We start with a minibinder of 63 residues, folded into three helices, and its target, an RNA polymerase sigma-70 factor from Flavobacteriaceae.

Here is the target: MYKGKQHPRSLEGFKSLFDTLYPPLCLFANKYLNDMDTAEDIVQEVFIKVWEQDIQYINFYAAKSFFYKSVRNRCLDYLKSKYHRSVIQSPDIDFEKIVTEEFFLTQLTIIDTYSQLETAIKQLPTKCERIIRLSLNEYTIKEIADELAISKNTVKSQKRIAYEKLRHSLGSLLNIF

And here is the starting design: SLSRAAQILVAAVESGDPKIFRAVVLTLYPPKGEDAGDEGERRLVERSEPEMRAIAERLRRAR

The predicted pose of the binder on its target:
Amino acid sequence: MYKGKQHPRSLEGFKSLFDTLYPPLCLFANKYLNDMDTAEDIVQEVFIKVWEQDIQYINFYAAKSFFYKSVRNRCLDYLKSKYHRSVIQSPDIDFEKIVTEEFFLTQLTIIDTYSQLETAIKQLPTKCERIIRLSLNEYTIKEIADELAISKNTVKSQKRIAYEKLRHSLGSLLNIF
Amino acid sequence: SLSRAAQILVAAVESGDPKIFRAVVLTLYPPKGEDAGDEGERRLVERSEPEMRAIAERLRRAR
């Protein structure tokens, strides 16, 4: 009863958490580690421990908070171990800076914004999505027009419409208004 | 206290990834009218980054 009741609902909920949180958690871990392979290993370890311990959450926000804190702590533990064995450190990572709550919240804000932006882009109409992805990769209006075989004026109008849709999606989700 | 948009822009600039900063700036403040072309977008991003970096620096000094 106790295990059977949790397992069916835990499995479906666990898969939903994994699909939702695994990609942004790996990017978040990589902000600490600058090593995507190690970042993926650490995030996987956290998901395995959550499954093995059958951890329950009140809601998605509580689950998200637990995962980000757990990943952060494991990243810091990894770096502390590596630091004792290495004379050379990444010039872009200051250990005193990355242990702070301020750094954690900064990286969390950026990753959360980027994840929500990616979700909003995927929800655009296909043509708008293609135009926005090319624009965000610094394609010029002419290059986009040539790539998609449409006029420059169509690119301009569709790009503006797409950004407005993204702004409303991002603003609504992040309470920017 | 900073607006939520300013907090996001400061965080994006501190990420050290200029592509992330560009994406966030253009999504939140898409240029309009004459500034809607490639040059206007580039100038907005180029102007915005040092302003946000200066704000981030002041916030660090204030603790």
């Amino acid at each position: 009863m106790y295990k059977g009741k949790q397992h069916p609902r835990s499995l479906e909920g666990f898969k939903s958490l994994f699909d939702t949180l695994y990609p942004p958690l790996c990017l978040f871990a990589n902000k600490y580690l600058n090593d995507m392979d190690t970042a993926e290993d650490i995030v996987q370890e956290v998901f395995i421990k959550v499954w093995e311990q059958d951890i329950q959450y009140i809601n998605f926000y509580a689950a998200k908070s637990f995962f980000y804190k757990s990943v952060r702590n494991r990243c810091l533990d990894y770096l502390k171990s590596k630091y004792h064995r290495s004379v050379i450190q990444s010039p872009d990572i200051d250990f005193e800076k990355i242990v702070t709550e301020e750094f954690f919240l900064t990286q969390l804000t950026i990753i959360d914004t980027y994840s929500q932006l990616e979700t909003a882009i995927k929800q655009l109409p296909t043509k708008c999505e293609r135009i926005i992805r090319l624009s965000l990769n610094e394609y010029t209006i002419k290059e986009i027009a040539d790539e998609l075989a449409i006029s420059k004026n169509t690119v301009k109008s569709q790009k503006r419409i797409a950004y407005e849709k993204l702004r409303h999606s991002l603003g609504s989700l992040l309470n920017i208004f | 206290s900073l607006s939520r948009a300013a907090q996001i822009l400061v965080a994006a600039v501190e990420s050290g990834d200029p592509k992330i900063f560009r994406a966030v700036v253009l999504t939140l403040y898409p240029p309009k009218g004459e500034d809607a072309g490639d040059e206007g977008e580039r100038r907005l991003v180029e102007r915005s980054e040092p302003e946000m970096r200066a704000i981030a620096e002041r916030l660090r000094r204030a603790r």

The binder's first two helices lie against a largely hydrophobic surface. I8, S15, I20, A23 and L26 meet target T113, I110, Y114, L136 and Y163, respectively, while T27 rests on target L117 and L166. Further along, the L28 backbone hydrogen-bonds to target R167, D38 to the backbone of target I141, and E41 forms a salt bridge with target K159.

Every structure and outcome here is a computed prediction, with nothing measured in a lab. We compare each design with the best so far, the incumbent.

## Design 1

With L28F and A36L, the modelled interface holds level, so the start remains the incumbent. L28 was bonding through its backbone, and A36 only grazing target I141. The variant cannot be placed reliably, so its contacts offer no explanation.

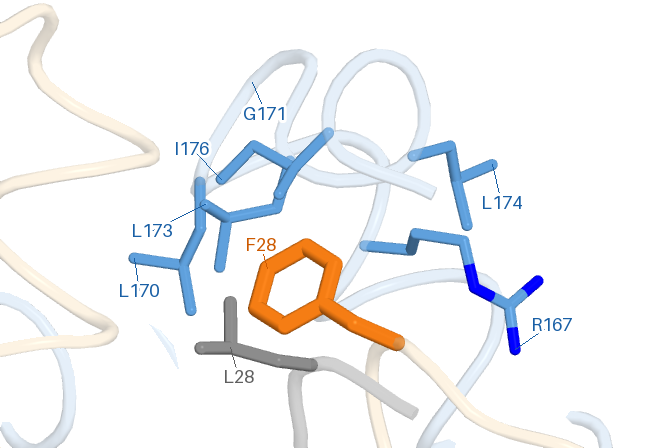
L28F near target R167 and L174, with the old side chain gray, the new one orange and target residues blue. The close-ups each come from a single predicted structure, whose polar contacts are dashed; the discussion ignores those that don't recur across predictions.

## Design 2

Next come I20L and A23I, and the modelled interface improves greatly. Both positions keep their partners, target Y114 and L136, but the binder shifts: D17 now hydrogen-bonds to target Y114, and R4 reaches target F177. The reshaped hydrophobic pair may seat the second helix better. We carry both mutations forward.

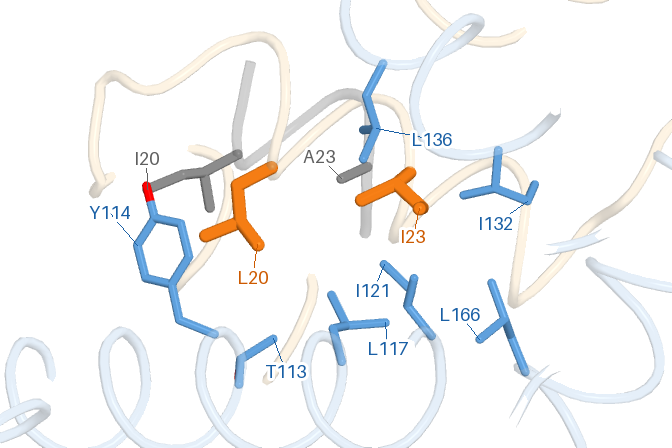
I20L and A23I beside target Y114, L117 and L136.

## Design 3

S1P with T27I leaves the modelled interface essentially unchanged. Position 1 has no lasting contact either way, and position 27 keeps target L166 and R167 while trading target L170 for L173. Neither mutation is kept.

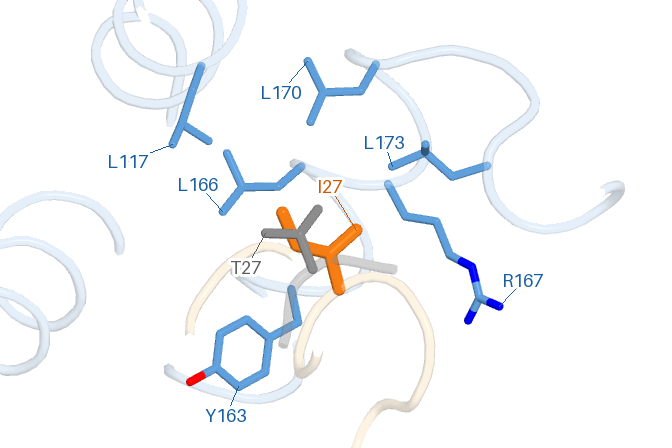
T27I among target L166, R167, L170 and L173.

## Design 4

When we try K19Y and L20V, the modelled interface deteriorates. The tyrosine reaches target Y114 but gives up lysine's hydrogen bond to target N137, and the shorter valine meets target I110 instead of Y114. The binder shifts and D17 also loses target Y114, which may be the cost.

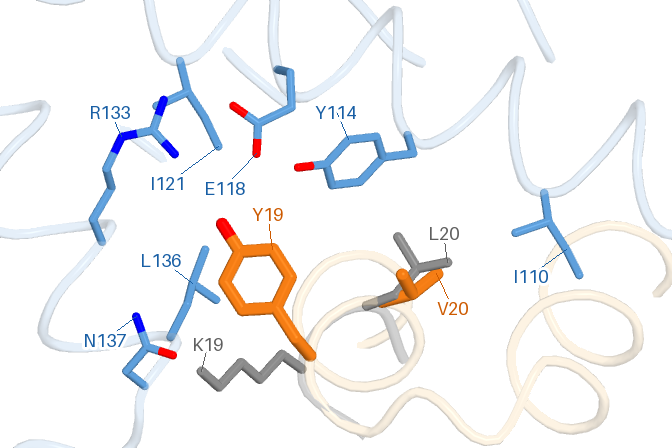
K19Y and L20V near target I110, Y114 and N137.

## Design 5

Under D17Y and E41L, the modelled interface deteriorates sharply, and no dependable placement emerges. The incumbent uses these carboxylates for a hydrogen bond to target Y114 and a salt bridge to target K159. Either loss could matter.

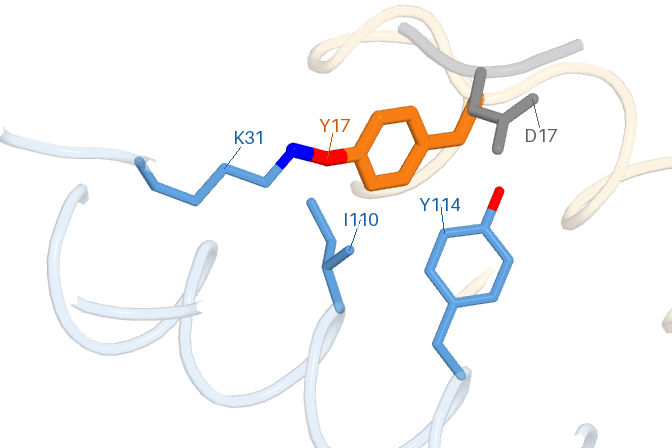
D17Y beside target K31, I110 and Y114.

## Design 6

Now take D17E and T27I: the modelled interface improves. Glutamate, one carbon longer than aspartate, keeps the hydrogen bond to target Y114, leans on target I110 and reaches a salt bridge with target K31. I27 gains a backbone hydrogen bond to target R167. Since T27I made little difference alongside S1P, E17 is the likelier contributor, though it is never tested alone. Both join the incumbent.

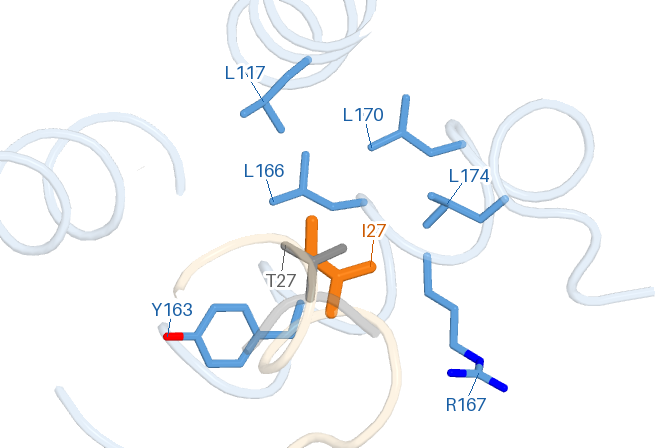
T27I against target Y163, L166 and R167.

## Design 7

With S15T and E41Q, the modelled interface deteriorates badly. The binder shifts, and position 15 exchanges a hydrogen bond to target Q107 for contact with target T106, T109 and I110. Q41 hydrogen-bonds to target K159, but the salt bridge and a bond to target Y163 are gone. A neutral amide may be a poor substitute for the charge.

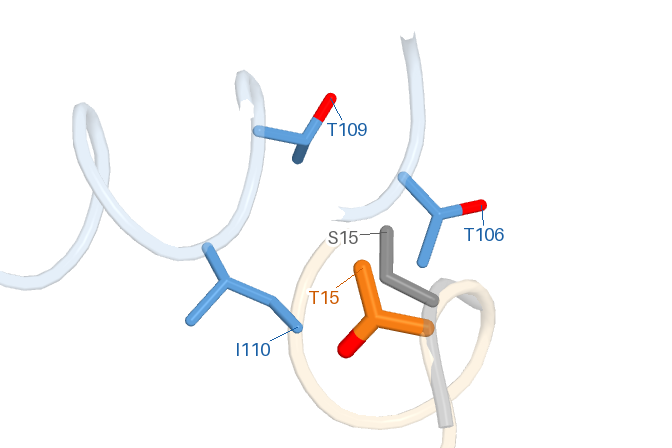
S15T near target T106, T109 and I110, with the old binder laid onto the new pose.

## Design 8

K19R and E41D preserve both charges, and the modelled interface deteriorates steeply. K19 was only brushing target L136, N137 and E138, whereas E41 was paired with target K159. Aspartate may be too short for that job, but with the variant's placement uncertain, this is a guess.

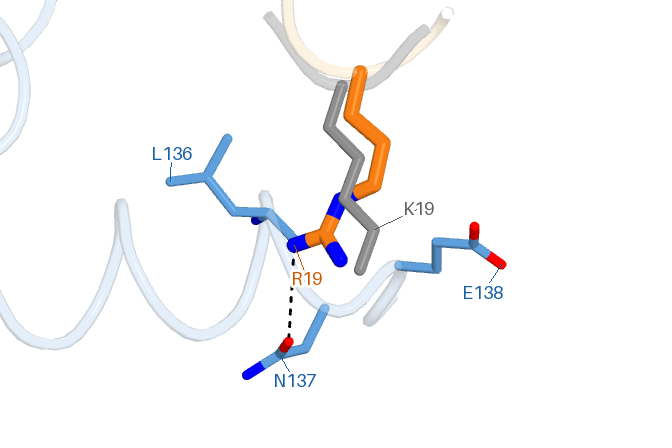
K19R beside target L136, N137 and E138.

## Design 9

S15G and A36D leave the modelled interface about where it was. Glycine gives up the hydrogen bond to target Q107, while D36 gains a salt bridge with target K156. These may cancel, or neither may matter much. The incumbent stays.

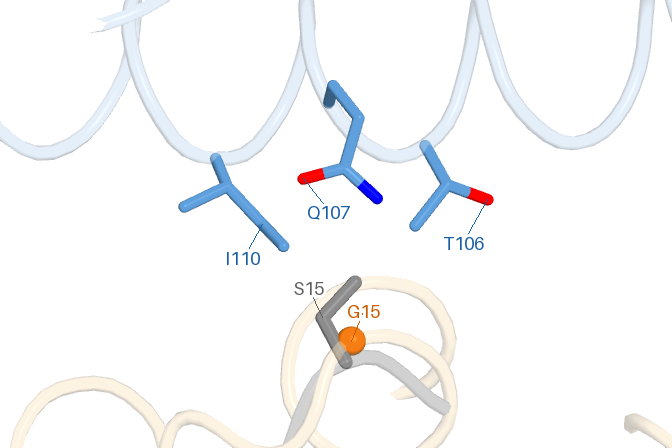
S15G near target T106, Q107 and I110.

## Design 10

Combine R4K, E17K and L28A, and the modelled interface deteriorates severely. K17 puts a positive charge beside target K31, where glutamate had a salt bridge, so repulsion is a plausible cause. But alanine also surrenders leucine's packing against target L174 and I176, and K4 settles on target L173, so we cannot apportion blame.

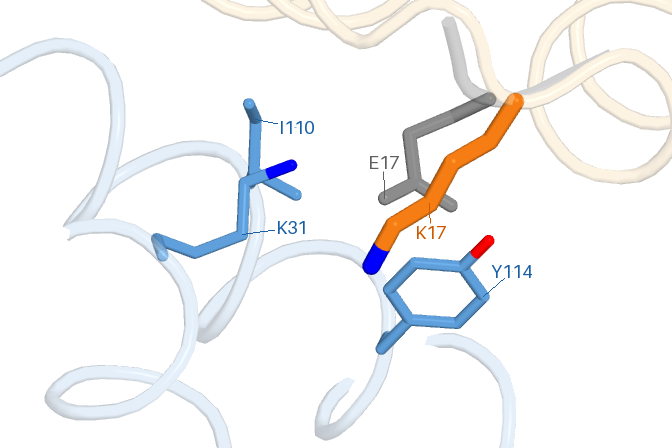
E17K beside target K31, I110 and Y114.

## Design 11

For E14I, E17D and I23L, the result is a large deterioration of the modelled interface. I14 removes a like-charge pairing with target E102, which ought to help. However, the shorter D17 no longer bridges to target K31, and L23 loses target Y163. Those losses may outweigh the relief.

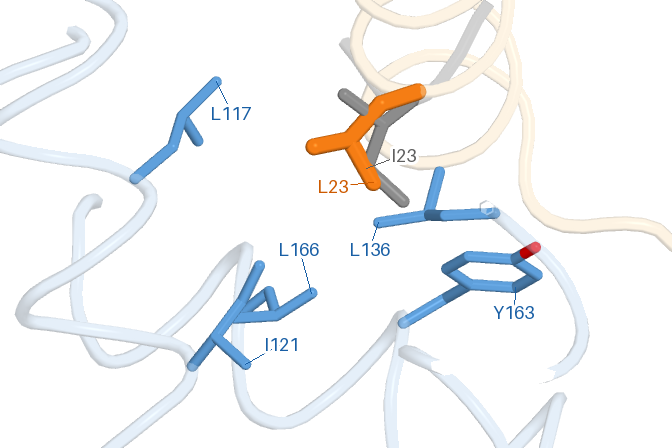
I23L among target L117, L136 and Y163.

## Design 12

After I8V and Y29L, the modelled interface deteriorates greatly. Valine keeps target T113 but falls short of target L173, and position 29 loses its faint touch on target R167. Nearby, A5 leaves target L174, suggesting a looser first helix.

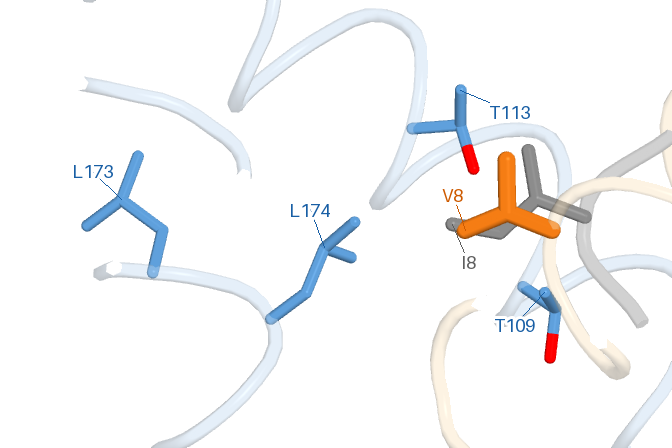
I8V near target T113, L173 and L174.

## Design 13

We turn to L20F and I23V, with which the modelled interface deteriorates heavily. Phenylalanine meets the same target residues as leucine: I110, T113 and Y114. Valine retains target L136 but loses target L117 and Y163. Either mutation could be altering how the second helix sits.

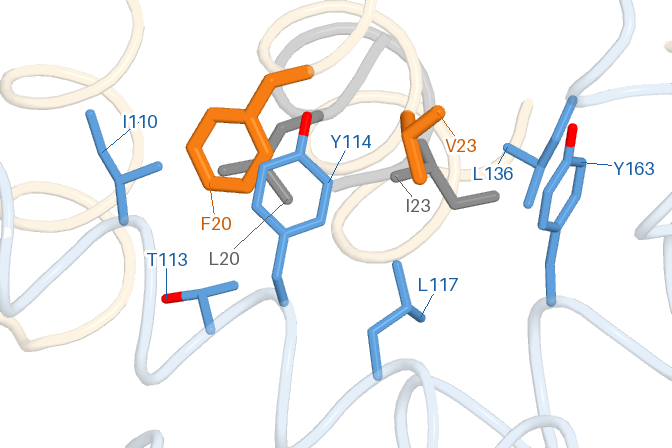
L20F and I23V against target I110, Y114, L136 and Y163.

## Design 14

E14N, I27R and G37M together make the modelled interface deteriorate drastically, leaving no trustworthy placement. I27 was nestled against target L166 and R167, where a long, positive side chain would probably fit poorly. Losing glycine's flexibility in the loop could also contribute.

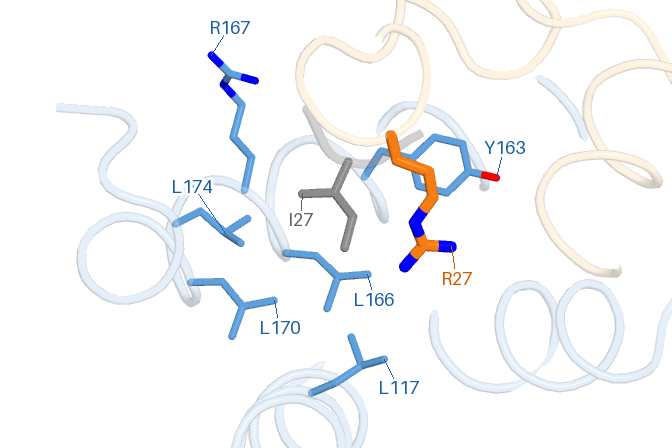
I27R near target L166 and R167, with the variant laid onto the earlier design's pose.

## Design 15

Pair L20F with G37S, and the modelled interface deteriorates sharply. Position 20 keeps its partners, position 37 stays peripheral, and I8 loses target L173, so the contacts explain little. Still, both designs containing F20 fare poorly, hinting that the ring is too bulky.

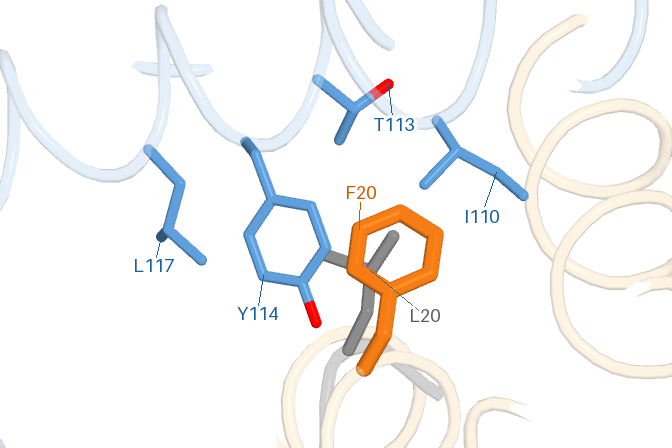
L20F beside target I110, T113 and Y114.

## Design 16

With R4V and A5T, the modelled interface deteriorates a great deal. Position 4 makes only glancing contact before and after, while T5 loosens alanine's contact with target L174, and I8 loses target L173. Both new residues are beta-branched, which may unsettle the start of the helix.

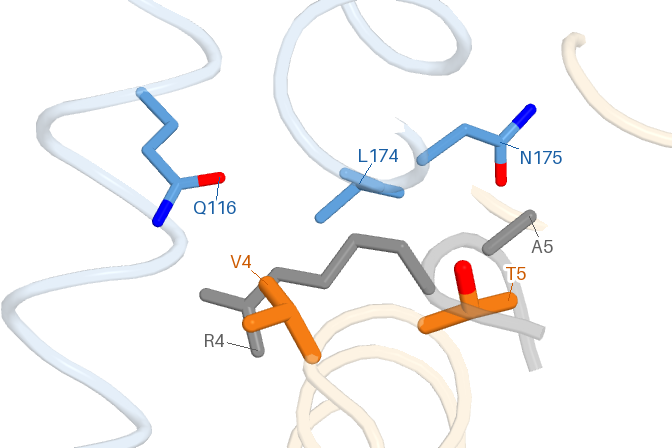
R4V and A5T near target Q116, L174 and N175, with the old binder laid onto the new pose.

## Design 17

With S15G, I23A and M52F, the modelled interface improves, and all three are kept. G15 drops the bond to target Q107, A23 keeps only target L136, and position 52 has no lasting target contact either way. Meanwhile I8 gains target T109 and L174, and A11 gains target T106, as some other contacts lapse. Smaller side chains may let the helices settle differently, but the contacts do not establish why this wins.

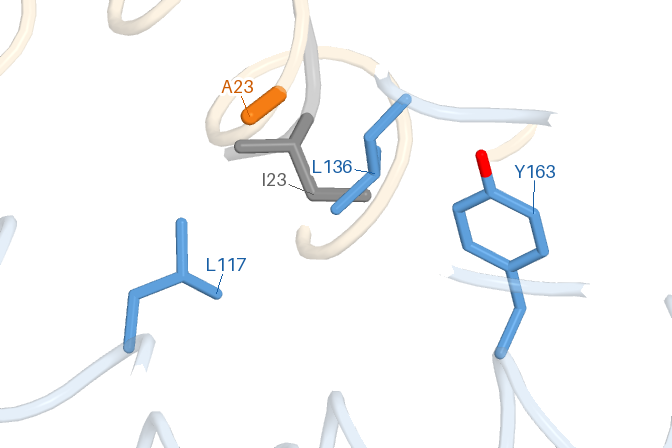
I23A beside target L117, L136 and Y163.

## What the target wants

Design 17 is the best overall, with a confidently predicted interface that is greatly improved over the start. It carries S15G, D17E, I20L, T27I and M52F, with position 23 back at alanine.

Its sequence is: SLSRAAQILVAAVEGGEPKLFRAVVLILYPPKGEDAGDEGERRLVERSEPEFRAIAERLRRAR

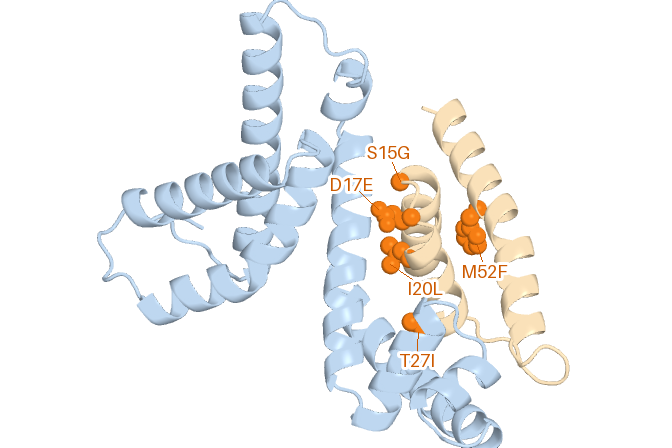
The final complex, with the target pale blue, the binder pale orange and side chains that differ from the start as orange spheres.

The mutations always come in groups, so our lessons about single positions are inferences. The predictions favor an aliphatic core: isoleucine at 8 against target T109, T113 and L174, leucine at 20 against target I110 and Y114, and L26 and I27 around target Y163 and L166. Positions 15 and 23 can be small, with alanine at 23 enough to meet target L136.

Around that core, they favor glutamates at 17 and 41, long enough to pair with target K31 and K159. Hydrogen bonds complete the site, from R22 and D38 to the target's backbone, and from the L28 backbone to target R167.

They disfavor designs that shorten those glutamates or take away their negative charge, shrink I8, put valine or phenylalanine at 20, or bring arginine into 27. On this modelled surface, reach and shape appear to matter as much as chemical class.